# Refining a minibinder against an HI0074 family protein

The starting design is a 90-residue helical minibinder, set against a largely helical nucleotidyltransferase substrate-binding protein of the HI0074 family from Bacillota.

Target: MKKLDNFSNCLTVLKNADFKMADNNEIYRTGVIGQFNLTFELAWKALQEVMKQHGVTDAQTGSPREILQLGYKLGFI

Starting binder: MSEEEKELVEILLSLLKEKGNSPSSLSLISLLFGLGSIASKEEEDSEELIEKIEEEIEKVKNEDVKKDLKTAIRAVKLAKKEKKEKKKKQ

The binder's helix 1 lies along target R65, L68, Q69 and Y72. Helix 2 meets a hydrophobic surface that includes target F7, F40, W44 and L47, while helix 4 covers target F19, I33 and F36. All structures and outcomes here are computed predictions, not measurements.

## 1. L32I and F33M

The short version for L32I with F33M: likely better binding. On helix 2, M33 keeps the phenylalanine's contacts, including target F40, W44 and L47, and adds A43. A flexible chain may suit this hydrophobic pocket better than a rigid ring. I32 keeps target F7 but loses L11. Neither change is tested alone, and both enter the running best.

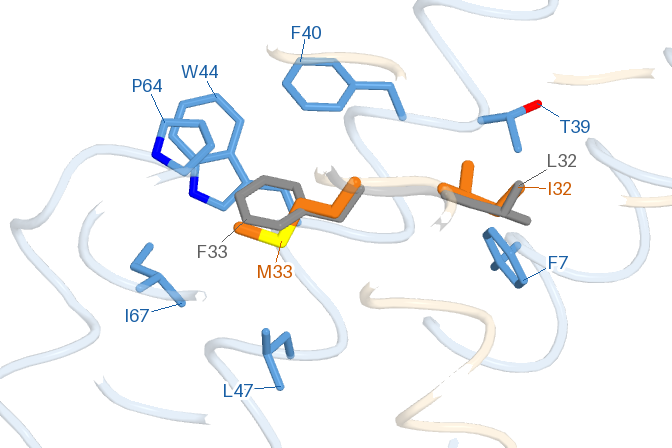
F33M and L32I near target F7, F40, W44 and L47, with old side chains gray, new ones orange and target residues blue. In every panel, a dashed line is a polar contact in that particular model; the description keeps to bonds found in a majority of the models.

## 2. E4D, L15W and I32Y

The binder bearing E4D, L15W and I32Y is predicted to underperform the running best. D4 preserves the salt bridge to target R65, but W15 loses target Y72 and only grazes I77. Y32 extends from target F7 to L11, L14, F36 and T39, so broader contact does not guarantee a gain.

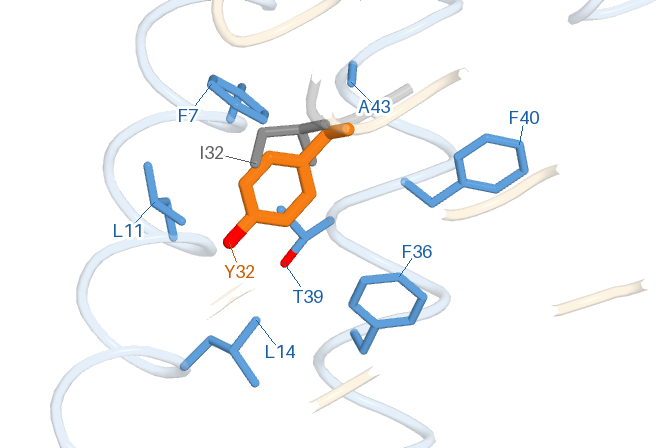
I32Y among target F7, L11, L14, F36 and T39.

## 3. I29V and L35V

The predicted verdict on I29V with L35V is essentially unchanged binding. The shorter V29 keeps target F7 and A43 while losing L4, and V35 gives up a marginal touch on target F36. Both trims appear tolerated, but neither is kept.

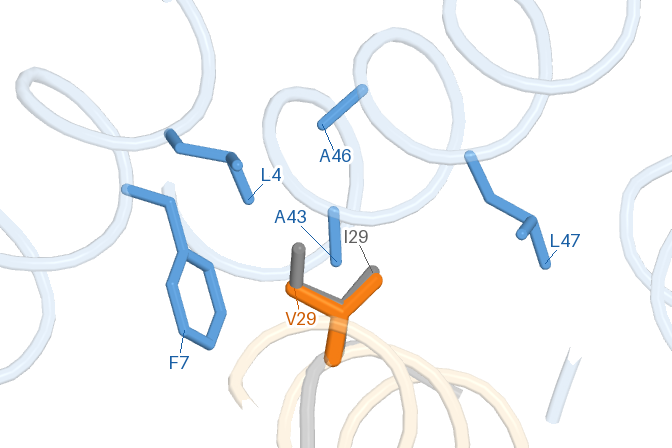
I29V beside target L4, F7 and A43.

## 4. E7K and L15I

In complex with the target, the E7K and L15I variant is modelled as roughly affinity-neutral. K7 loses the glutamate's hydrogen bond to target Q69, and I15 keeps target I77 but not Y72. These helix 1 contacts seem dispensable here, and the running best stands.

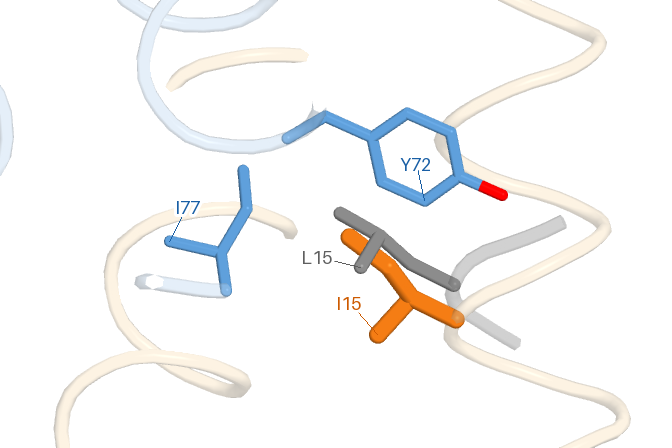
L15I beside target Y72 and I77.

## 5. S37D and E82Q

Model output for S37D with E82Q: improved binding to the target. Where serine only brushed the surface, D37 packs against target P64 and R65 and forms a salt bridge with the arginine. Q82 trades a salt bridge to target R29 for a hydrogen bond to T30, retaining I33. Either could explain the gain, and both carry forward.

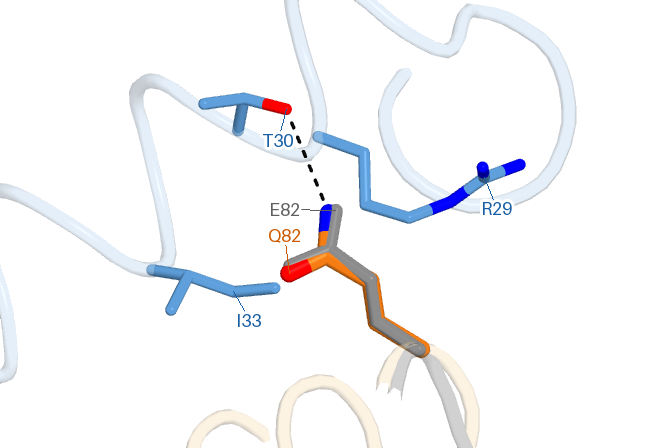
E82Q near target R29, T30 and I33.

## 6. E7R, L26I and G36N

With E7R, L26I and G36N, the binder's predicted hold loosens. R7 loses the hydrogen bond to target Q69, I26 adds target I77 to its V50 contact, and N36 presses on target F36 and F40. Lysine was tolerated at binder position 7, so the polar amide against aromatic rings is a likelier suspect.

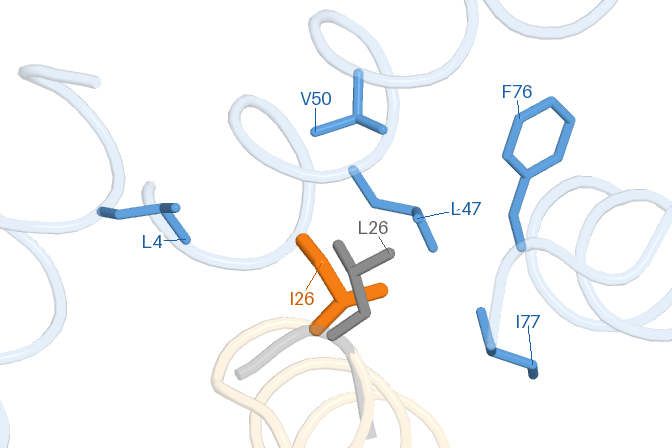
L26I near target V50 and I77.

## 7. L26R, G34K and E43Y

The short version for L26R, G34K and E43Y: likely much worse binding. R26 leaves target V50, K34 meets target F40, and Y43 forfeits a salt bridge to target R65. The binder shifts, perhaps because a hydrophobic surface accommodates the new charges poorly.

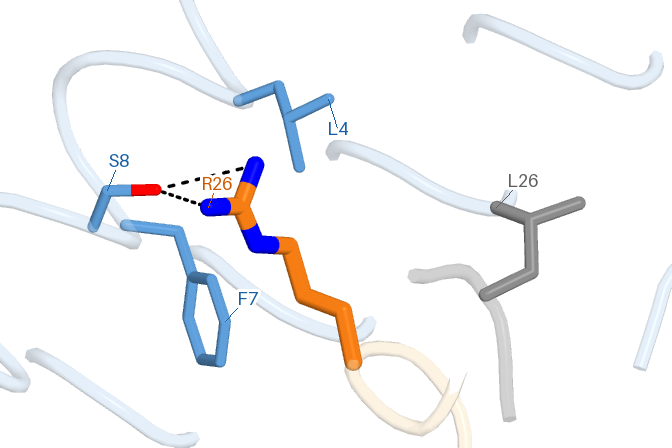
L26R near target L4, F7 and S8, with the old binder laid onto the new pose.

## 8. K19Y and L26P

The binder bearing K19Y and L26P is expected to trail the running best. Y19 loses the lysine's hydrogen bond to the backbone of target I77, and P26 loses target V50. Neither finds a lasting replacement, and proline may also disturb helix 2.

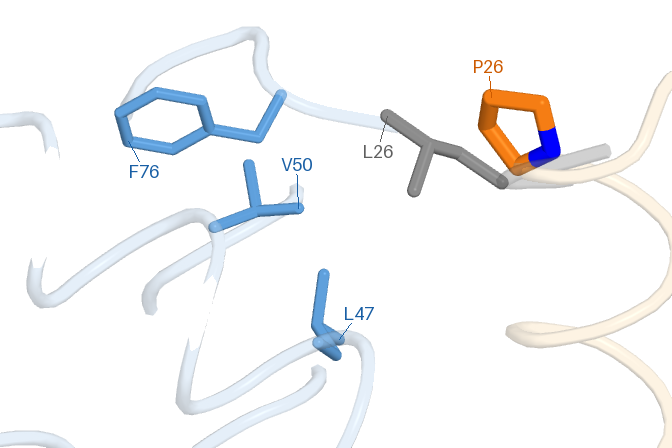
L26P near target L47, V50 and F76.

## 9. L8S and K67E

The computed verdict on L8S with K67E is reduced binding. S8 gains a hydrogen bond to target Q69 but loses the leucine's hydrophobic contact with L68, possibly a poor trade. On helix 4, E67 only skims target K15, where the lysine had no lasting contact.

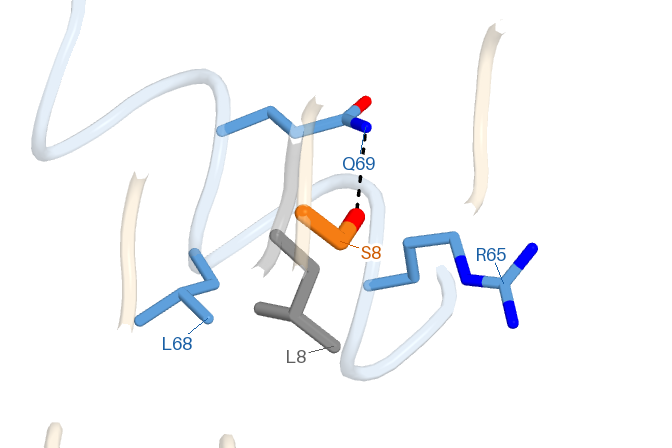
L8S beside target R65, L68 and Q69.

## 10. G34M, A39Y and V76I

For the complex, G34M, A39Y and V76I together are predicted to reduce affinity. M34 turns a faint touch on target L68 into packing, Y39 does the same at target F36, and I76 retains F36. All three add bulk, so crowding is plausible, though the contacts do not establish it.

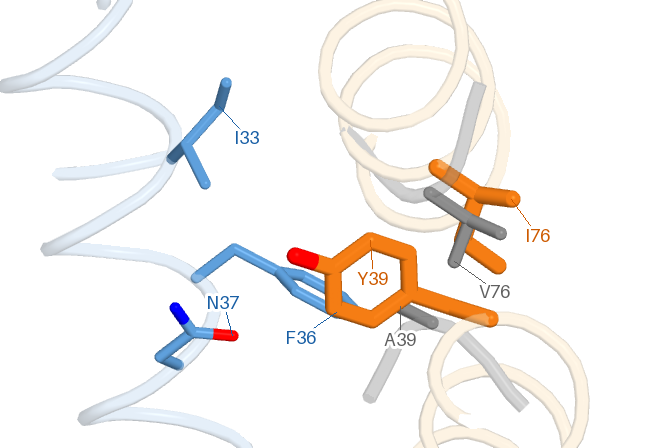
V76I and A39Y around target I33, F36 and N37.

## 11. L26Y and M33F

Model output for L26Y with M33F: severely impaired binding. Y26 keeps target V50 and adds L4, while restoring F33 loses target A43. This fits a preference for methionine in the pocket, although the bulky tyrosine could be responsible too.

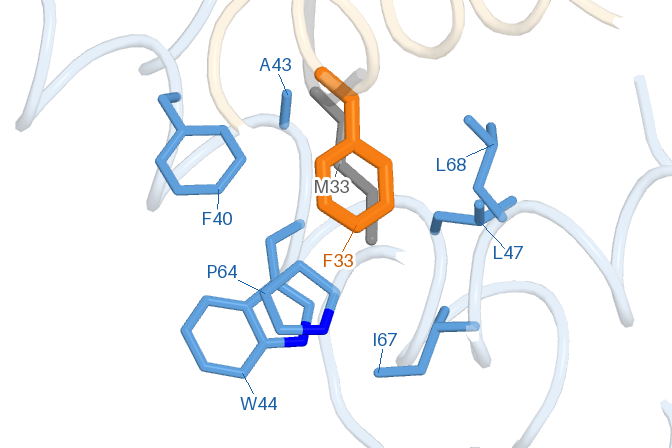
M33F among target F40, A43, W44, L47 and L68.

## 12. E4W, G36S and Q82S

With E4W, G36S and Q82S, the modelled hold loosens sharply. W4 spreads over target R65, E66 and Q69, which the glutamate scarcely engaged. S36 places another polar group against target F36 and F40. The short S82 loses the hydrogen bond to target T30 and most contact with I33. Any of these could contribute.

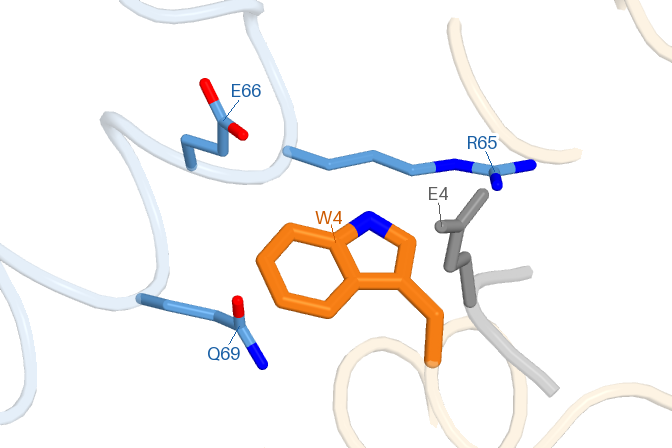
E4W against target R65, E66 and Q69.

## 13. S2N, V9E and V76A

The short version for S2N, V9E and V76A: likely better binding. Neither N2 nor E9 makes lasting target contact, while A76 still packs on target F36. Binder I32 gains target T39 and A43, and binder E44 forms a salt bridge with target R65. The smaller alanine may let the helices settle, though its effect is not isolated. All three changes join the running best.

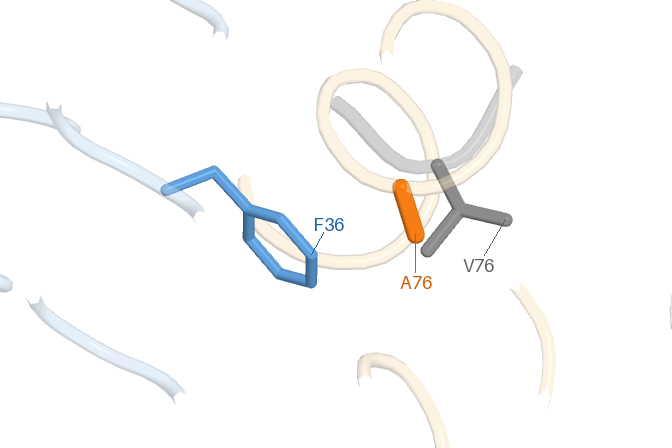
V76A beside target F36.

## 14. L12V and L26Y

The binder bearing L12V and L26Y is predicted to fall far below the running best. Binder position 12 stays off the interface, and Y26 retains target V50. However, binder S14, L28 and I32 lose target Y72, F7 and T39, respectively. The larger ring may disturb the fit, but an internal effect of V12 remains possible.

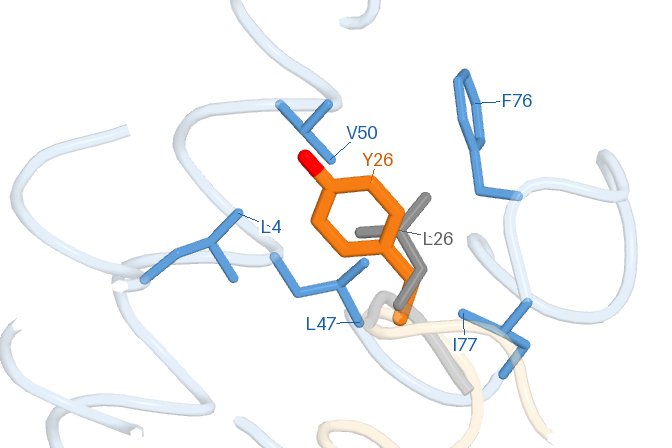
L26Y near target L47, V50 and F76.

## 15. M33F, G34D and A39I

The predicted verdict on M33F, G34D and A39I is greatly reduced binding. No reliable pose emerges, so the new contacts are unknown. The changes replace the pocket methionine, add charge where glycine bordered target L68, and enlarge an alanine near target F36.

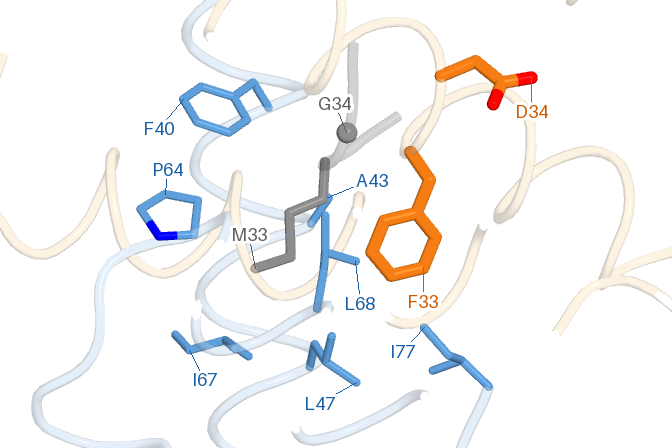
M33F and G34D near target F40, L47 and L68, with the variant laid onto the earlier design's pose.

## 16. L26Y, G34D and S40Q

In the modelled complex, L26Y, G34D and S40Q strongly reduce affinity. Again the placement is too uncertain to read contacts. Binder S40 had no lasting target contact, so suspicion falls more on the substitutions beside target V50 and L68.

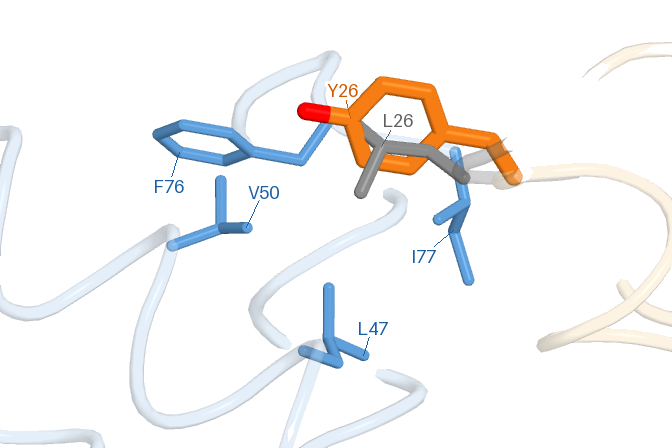
L26Y near target L47, V50, F76 and I77.

## 17. L26Y, S30L and M33F

Model output for L26Y, S30L and M33F: heavily impaired binding. Y26 moves from target V50 to L4 and L47, and L30 reaches beyond target I77 to L47 and L68. F33 retains only target F40. The enlarged neighbours may be displacing it from the pocket.

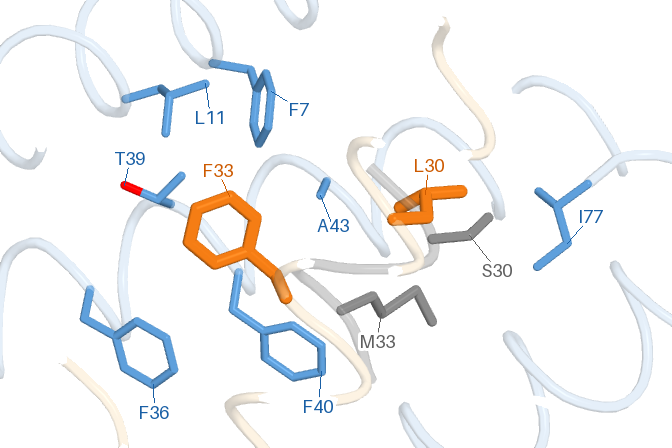
M33F and S30L near target F36, F40, A43 and I77.

## 18. L12V, G34D and S40Q

With L12V, G34D and S40Q, the predicted hold weakens greatly. V12 stays clear of the target and Q40 only brushes target F40, but D34 packs against target L68. Helix 1 loses contacts with target Q69 and Y72. A carboxylate against leucine is a plausible cause, and every variant replacing binder G34 fares worse.

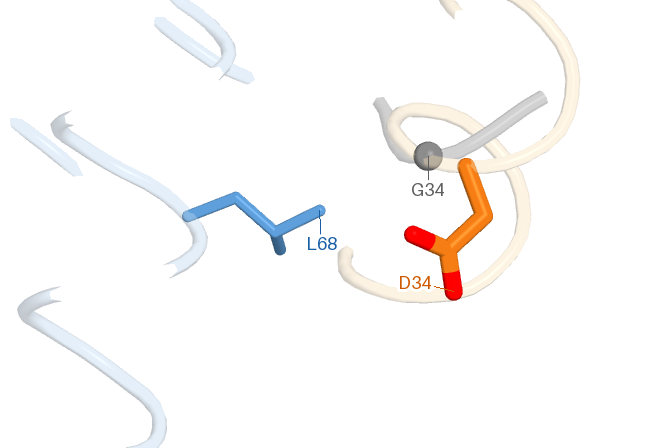
G34D beside target L68.

## What this target wants

The best design overall is candidate 13, predicted to bind far better than the start, with a confidently modelled interface. It carries S2N, V9E, L32I, F33M, S37D, V76A and E82Q.

Final binder: MNEEEKELEEILLSLLKEKGNSPSSLSLISLIMGLGDIASKEEEDSEELIEKIEEEIEKVKNEDVKKDLKTAIRAAKLAKKQKKEKKKKQ

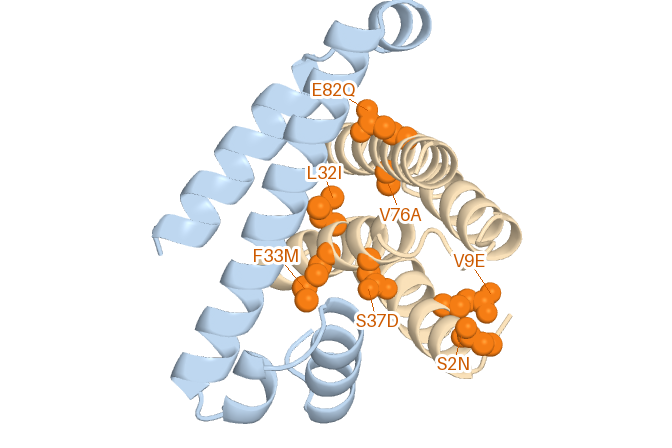
The final complex, with the target pale blue, the binder pale orange and side chains differing from the start as orange spheres.

The predictions favor an aliphatic face on helix 2. Binder M33 occupies the pocket around target F40, A43, W44 and L47, while L26 meets target V50, and I29 and I32 cover target F7 and A43. On helix 4, they favor alanines at binder positions 75 and 76 against target F36, with L78 covering target F19 and I33.

At the edges, the predictions favor polar partners. Binder E4, D37 and E44 pair with target R65, and binder D68 with target K15. Binder K19 and Q82 form hydrogen bonds to the target's I77 backbone and T30, respectively. Binder positions 7, 15, 29 and 35 tolerate some variation.

Because changes always arrive in groups, individual preferences remain inferences. The predictions favor keeping leucine at binder position 26 and glycine at 34 and 36, and avoiding aromatic rings at 26, 32 and 33 and extra bulk beside target F36.